# Fitting a nanobody to a YbaB/EbfC family protein

A lone histidine sits in a loop of the target, a YbaB/EbfC family DNA-binding protein from Nonomuraea. An alanine and a leucine flank it, and helices supply the rest of the site.

Target sequence: MRPSAELQELYDRLAAQAEQTAATLRSARTRLATIRGTGSEELAEATSDAHLRIVGLTLNPRAMRLGPQELARQIVQAVQAAQRDAERQAARVMEEVEARTASTSPPLDAGFVRERIDQLIDELDR

Starting nanobody: QVQLAESGGGLVQPGGSLRLSCSASGGNIMRYDMGWYRQAPGKQRELVASIEGIYSSKTNYADSVKGRFTISRDNVEKRVYLEMNNLKPEDTAVYYCNAKRKGVQYWGQGTQVTVSS

A model of the two together, with the target as the first chain:
Amino acid sequence: MRPSAELQELYDRLAAQAEQTAATLRSARTRLATIRGTGSEELAEATSDAHLRIVGLTLNPRAMRLGPQELARQIVQAVQAAQRDAERQAARVMEEVEARTASTSPPLDAGFVRERIDQLIDELDR
Amino acid sequence: QVQLAESGGGLVQPGGSLRLSCSASGGNIMRYDMGWYRQAPGKQRELVASIEGIYSSKTNYADSVKGRFTISRDNVEKRVYLEMNNLKPEDTAVYYCNAKRKGVQYWGQGTQVTVSS
């Protein structure tokens, strides 16, 4: 028995949907990789990536007039603020991906989607 | 790769509260599912609470602790917490912090919680 034209059209549509899903996941990986969270405390400003690694720190020249304990306090606060900002941005990316993949037919399991993105990130995180 | 250390256990009266803390070292915990398990003498270790990783805030609780216990995580400070309220003698156990990713699990050494009058 050969499939009807209706069955072939359904198959083609499902295959296209799967390809769109894969592209969505690859795009999410790229969006996560480009996240830069920023934070500041008085004379210090920091930048974090989505892995909470610090990738930038800028000090106002007047920071050189601070004592070491106060300078350290401002740096730590700026760093932590940057990391929390990066985390908020990453959470929004993941929420959007989960919503988009949940609208597929049939819907993808959120746990599966998260594990798949985690694997894709590992392939790039060297 | 991740090393876990629990603290905050102790002796408490029924109805009392404790807050357990789990500190992680050797790597960030952001991509790990984190959890608390407990084991009473002569019983199998059981899940108490878990919180998903990979930028999620989804939590799960054992039926026996729902409404009394709250799990939370702080990826920046690399800590996981279990707030335990309205403690009962049945909650007496060694509590273990757990980190899980890709089927690999890491465990802390455990902290004793004893609920007794």

All structures and binding effects described here come from computation, and none has been measured. Numbering is sequential along each chain and follows no antibody scheme.

The binder starts with CDR1 against target His51 and Leu52, and CDR2 against target Ala90, Ala91, Met94 and Arg114. Basic residues in CDR1 and CDR3 meet an acidic patch around target Asp122, while the framework lies near target Arg84. Each variant is made from the template, the best design so far, and compared with it.

## The histidine loop and the helices

Binder Asn28 hydrogen-bonds to the backbone of target His51, and binder Met30 rests against His51 and Leu52. In what direction, if any, would Asn28Gln/Met30Phe move binding to the target?

Prediction: Upward, and this variant becomes the template. Phe30 lies against target His51, while Gln28 only grazes the loop, and CDR2 loses packing with target Arg114 and Met94. An aromatic ring may suit the flat histidine better than a flexible methionine does, but neither edit can be credited alone.

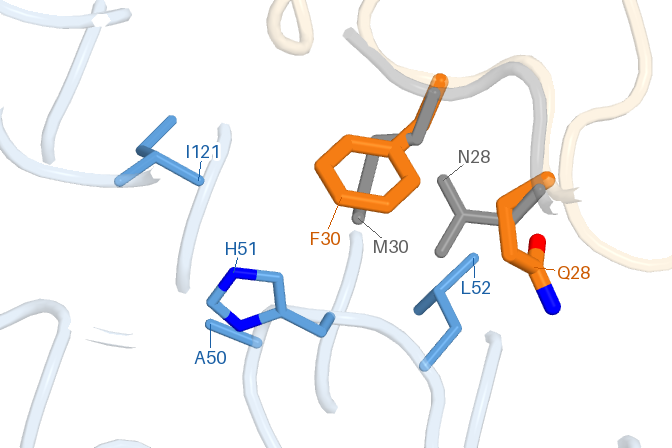
Asn28Gln/Met30Phe near target Ala50, His51, Leu52 and Ile121, with old side chains gray, new ones orange and target residues blue. The close-ups each come from a single predicted structure, whose polar contacts are dashed; the text follows the consensus of the predictions, so the two can differ.

Binder Glu52 forms a salt bridge with target Arg114, while binder Ser57 has no lasting contact. Will Glu52Ile/Ser57Lys let the binder engage the target more strongly?

Prediction: Yes, more strongly, and both edits join the template. Ile52 makes no persistent contact, and Lys57 merely brushes target Glu87. Among several shifts elsewhere, binder Tyr55 regains target Met94 and binder Lys58 pairs with target Glu98, although binder Arg31 lets go of target Asp118. The benefit may therefore be indirect, arising from how CDR2 settles.

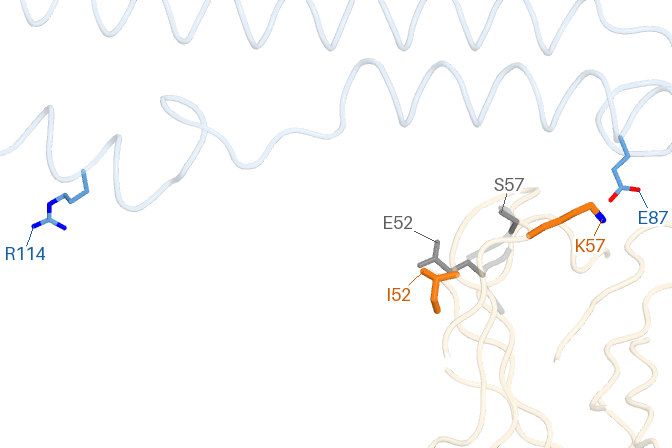
Glu52Ile/Ser57Lys with target Glu87 and Arg114.

Binder Ile54 just reaches target Met94. Binder Tyr55 covers target Ala90, Ala91 and Met94 and hydrogen-bonds to the backbone of target Ala50. Is the Ile54Gly/Tyr55Pro variant going to bind the target worse?

Prediction: Yes, far worse. Gly54 skims target Ile121, and Pro55 meets target Ala90, Met94 and Ile121, without the hydrogen bond. Losing the tyrosine probably matters, though glycine and proline also change which shapes a loop can adopt.

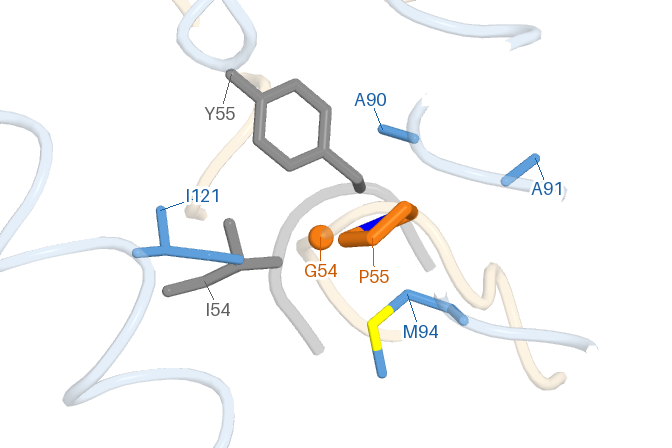
Ile54Gly/Tyr55Pro near target Ala90, Ala91, Met94 and Ile121, with the old binder laid onto the new pose.

In the present template, binder Gln28 leans on target Leu52, and binder Phe30 on both His51 and Leu52. What happens to binding of the target when the binder carries Gln28Asp/Phe30Asp?

Prediction: Binding probably deteriorates sharply. Both aspartates make only glancing contact with the histidine loop. Short, charged side chains prefer water, so they are likely poor replacements for packing against a leucine and a ring.

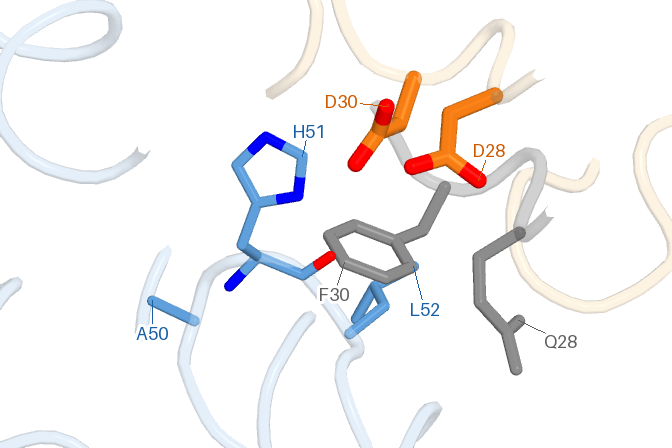
Gln28Asp/Phe30Asp beside target Ala50, His51 and Leu52.

Binder Tyr55 links the backbone of target Ala50 to the helix bearing Ala90, Ala91 and Met94. Is the Tyr55Ile variant affinity-enhancing, affinity-reducing or neutral toward the target?

Prediction: Strongly affinity-reducing. Ile55 touches target Met94 and Ile121 but gives up all three alanines, and binder Lys58 parts from target Glu98. This single edit suggests that hydrophobicity is not enough: a branched side chain lacks tyrosine's flat face and polar tip.

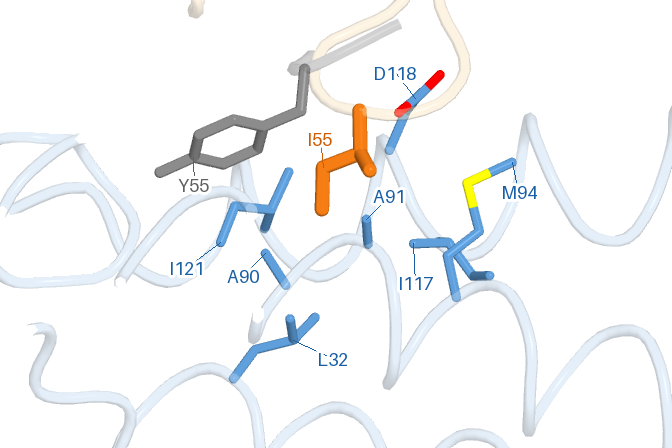
Tyr55Ile near target Ala90, Ala91, Met94 and Ile121, with the old binder superimposed on the new pose.

Binder Ile52 has no stable partner on the target, and binder Lys57 only grazes target Glu87. Does the Ile52Leu/Lys57Thr variant weaken or strengthen the association?

Prediction: Weakens it. Leu52 now meets target Arg114, while Thr57 holds no contact. Binder Arg31 recovers its salt bridge to target Asp118, but binder Phe30 slips off target Leu52. These mixed changes do not clearly explain the decline.

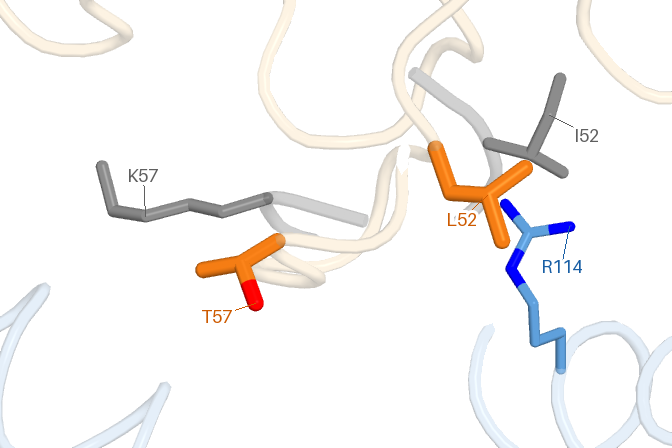
Ile52Leu/Lys57Thr with target Arg114, the old binder overlaid on the new pose.

## CDR1 and CDR2 around His51 and Met94

Binder Phe30 sits against target His51 and Leu52. In what direction, if any, would Phe30Ser move binding?

Prediction: Steeply downward. Ser30 makes no sustained contact, and a new hydrogen bond from binder Arg31 to target His51 does not compensate. Serine appears too small to reach the surface that the ring covers.

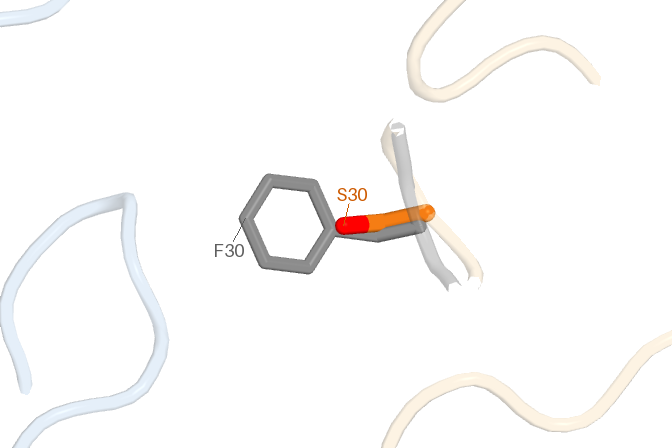
Phe30Ser, with the old binder laid onto the new pose and no target residue close enough to draw.

While binder Phe30 contacts the histidine loop, binder Lys58 forms a salt bridge with target Glu98. Will Phe30Tyr/Lys58Ser let the binder engage the target more strongly?

Prediction: No, less strongly. Tyr30 keeps target His51 but not Leu52, and Ser58 scarcely reaches target Glu98. The missing charge pair is a plausible cause, though this variant alone cannot separate the edits.

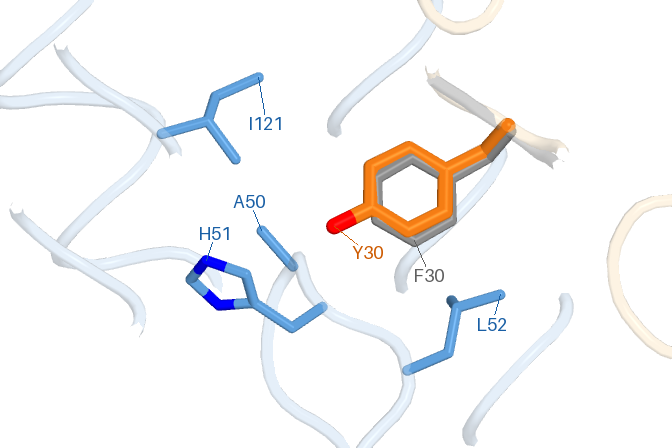
The Phe30Tyr edit near target Ala50, His51, Leu52 and Ile121, with the old binder overlaid on the new pose.

Binder Phe30 covers target His51 and Leu52, and binder Tyr55 spans target Ala50, Ala90, Ala91 and Met94. What happens to binding with Phe30Tyr/Tyr55Ala?

Prediction: Binding probably deteriorates a great deal. Tyr30 hydrogen-bonds to target His51, but Ala55 retains only target Met94, and the salt bridge to target Glu98 disappears. A methyl group presumably leaves most of the space at position 55 unfilled.

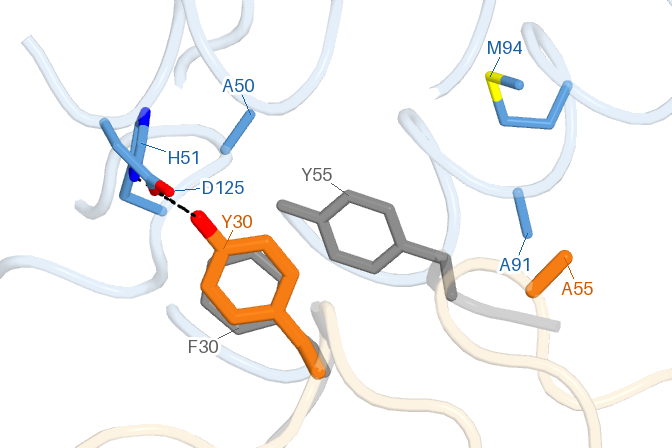
Phe30Tyr/Tyr55Ala near target Ala50, His51, Ala91 and Met94, with the old binder placed on the new pose.

Binder Gln105, in CDR3, has no regular target contact, whereas binder Phe30 rests on target His51 and Leu52. Is Phe30Val/Gln105Asn affinity-enhancing, affinity-reducing or neutral?

Prediction: Strongly affinity-reducing. Val30 only brushes the loop, Asn105 stays unengaged, and contacts with target Glu87 and Glu98 are lost elsewhere. Valine's short reach is the likelier cause, as with serine.

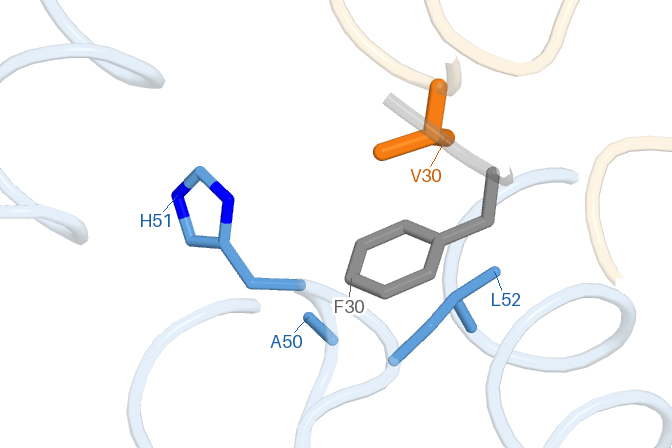
The Phe30Val edit beside target Ala50, His51 and Leu52.

Binder Tyr55 bonds to target Ala50 and lies along the Met94 helix, where binder Lys57 skims target Glu87. Is the Tyr55Asn/Lys57Gln variant going to bind worse?

Prediction: Yes, far worse. The variant cannot be placed reliably on the target, so its contacts offer no explanation. The result is at least consistent with the other losses of Tyr55.

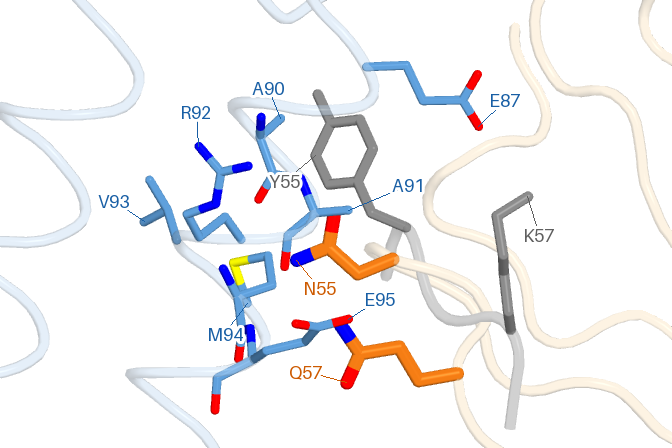
Tyr55Asn/Lys57Gln laid onto the earlier design's pose, near target Glu87, Ala90, Ala91 and Met94.

Binder Phe30 presses on target His51 and Leu52, while binder Arg31 lightly touches that histidine. Does Phe30Leu/Arg31Lys weaken or strengthen the association?

Prediction: Weakens it. Leu30 keeps both loop contacts, and Lys31 lies against target Ile121 and pairs with target Asp125. Nothing here obviously explains the loss, though leucine may match the histidine less well than a ring does.

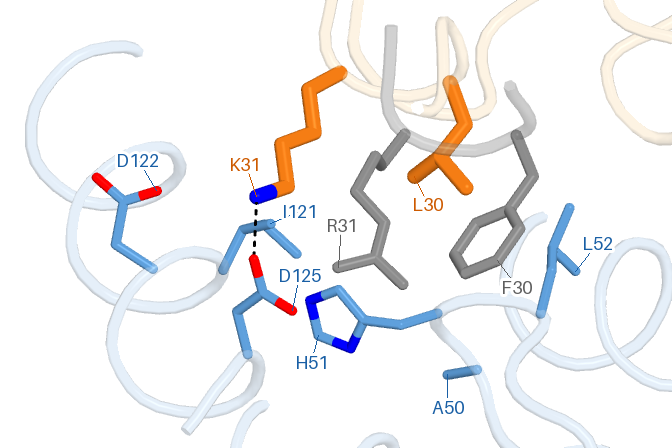
Phe30Leu/Arg31Lys with target His51, Leu52, Ile121 and Asp125.

The ring of binder Phe30 meets target His51 and Leu52. In what direction, if any, would Phe30Tyr alone move binding?

Prediction: Upward, and this variant becomes the template. Tyr30 preserves both packing contacts and adds a hydrogen bond to target His51, the likely source of the gain. The earlier declines with Phe30Tyr therefore point to its companions, Lys58Ser and Tyr55Ala: a helpful edit can hide inside a harmful pair.

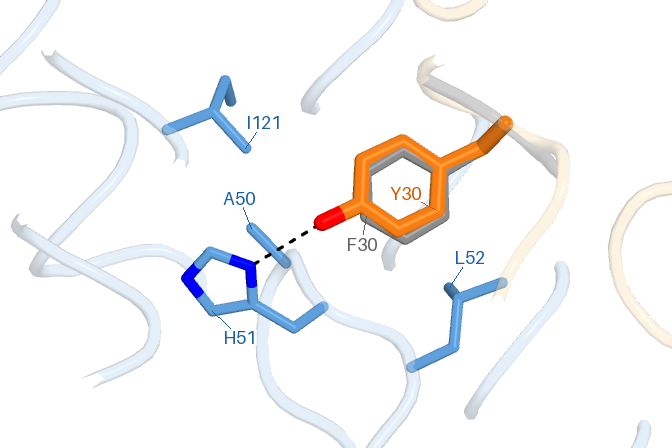
Phe30Tyr near target Ala50, His51, Leu52 and Ile121, with the old binder superimposed on the new pose.

Binder Tyr55 still bonds to the backbone of target Ala50 and covers Ala90, Ala91 and Met94. Will Tyr55His let the binder engage the target more strongly?

Prediction: No, less strongly. His55 keeps the Ala50 bond and adds one to target Glu87, but loses Ala91, and packing elsewhere shifts. A smaller polar ring seems to do part of tyrosine's job, which may explain why the decline is milder than with isoleucine.

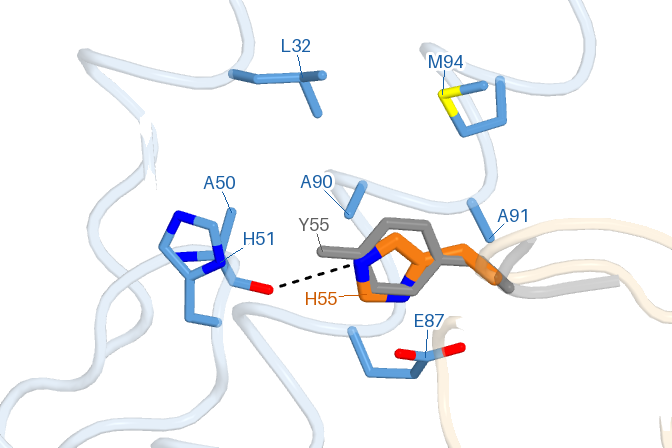
Tyr55His among target Ala50, Glu87, Ala90, Ala91 and Met94.

## CDR3 and the acidic patch

Binder Lys100 grazes target Arg114. Binder Arg101 forms salt bridges with target Asp118 and Asp122 and hydrogen-bonds to the Asp118 backbone. What happens to binding with Lys100Glu/Arg101Tyr?

Prediction: Binding probably deteriorates. Glu100 has no lasting contact. Tyr101 rests on target Asp118 and hydrogen-bonds to Asp122, but cannot form salt bridges. Both edits make CDR3 less positive, which likely reduces its attraction to this acidic surface.

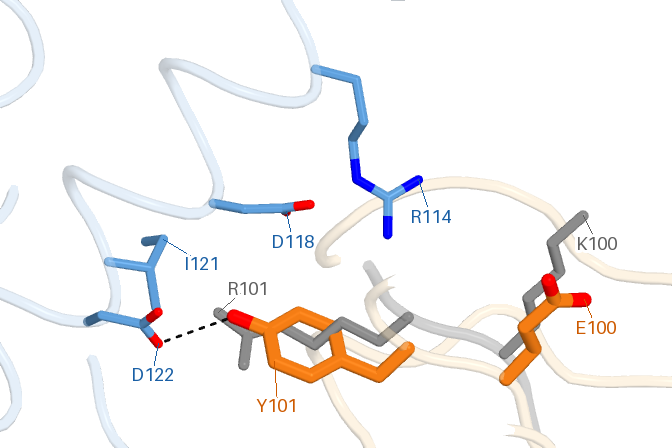
Lys100Glu/Arg101Tyr near target Arg114, Asp118, Ile121 and Asp122.

## The whole interface

The best design carries Asn28Gln/Met30Tyr/Glu52Ile/Ser57Lys and is predicted to bind far better than the starting nanobody, with a confidently modelled interface.

Final sequence: QVQLAESGGGLVQPGGSLRLSCSASGGQIYRYDMGWYRQAPGKQRELVASIIGIYSKKTNYADSVKGRFTISRDNVEKRVYLEMNNLKPEDTAVYYCNAKRKGVQYWGQGTQVTVSS

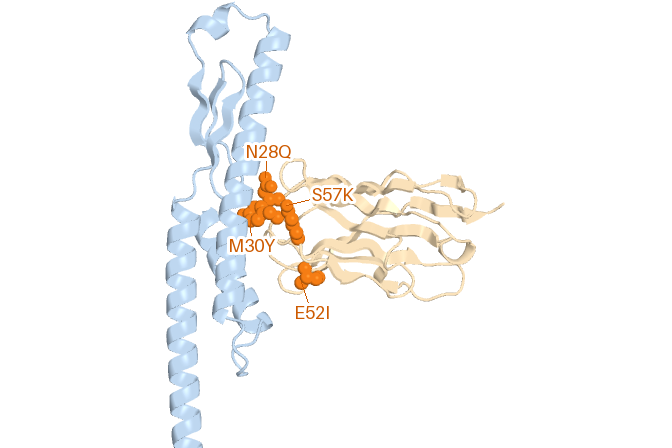
The final complex, with the target pale blue, the binder pale orange and side chains that differ from the start as orange spheres.

What does this target want from a binder? Above all, the predictions favor tyrosines at binder positions 30 and 55, each combining broad packing with a hydrogen bond. Tyr30 serves target His51 and Leu52, while Tyr55 covers target Ala90, Ala91 and Met94 and reaches the Ala50 backbone.

Around them, the predictions favor positive charge, with binder Lys58 facing target Glu98 and binder Arg101 facing target Asp118 and Asp122. That evidence comes from paired edits, as does the preference for binder Ile52 with Lys57. Binder framework residues 74 to 77 also contact the helix around target Arg84, but no variant tests them.

The models argue against small or acidic side chains at position 30, against every replacement tried for Tyr55, and against stripping positive charge from the loops that face the target's acidic residues.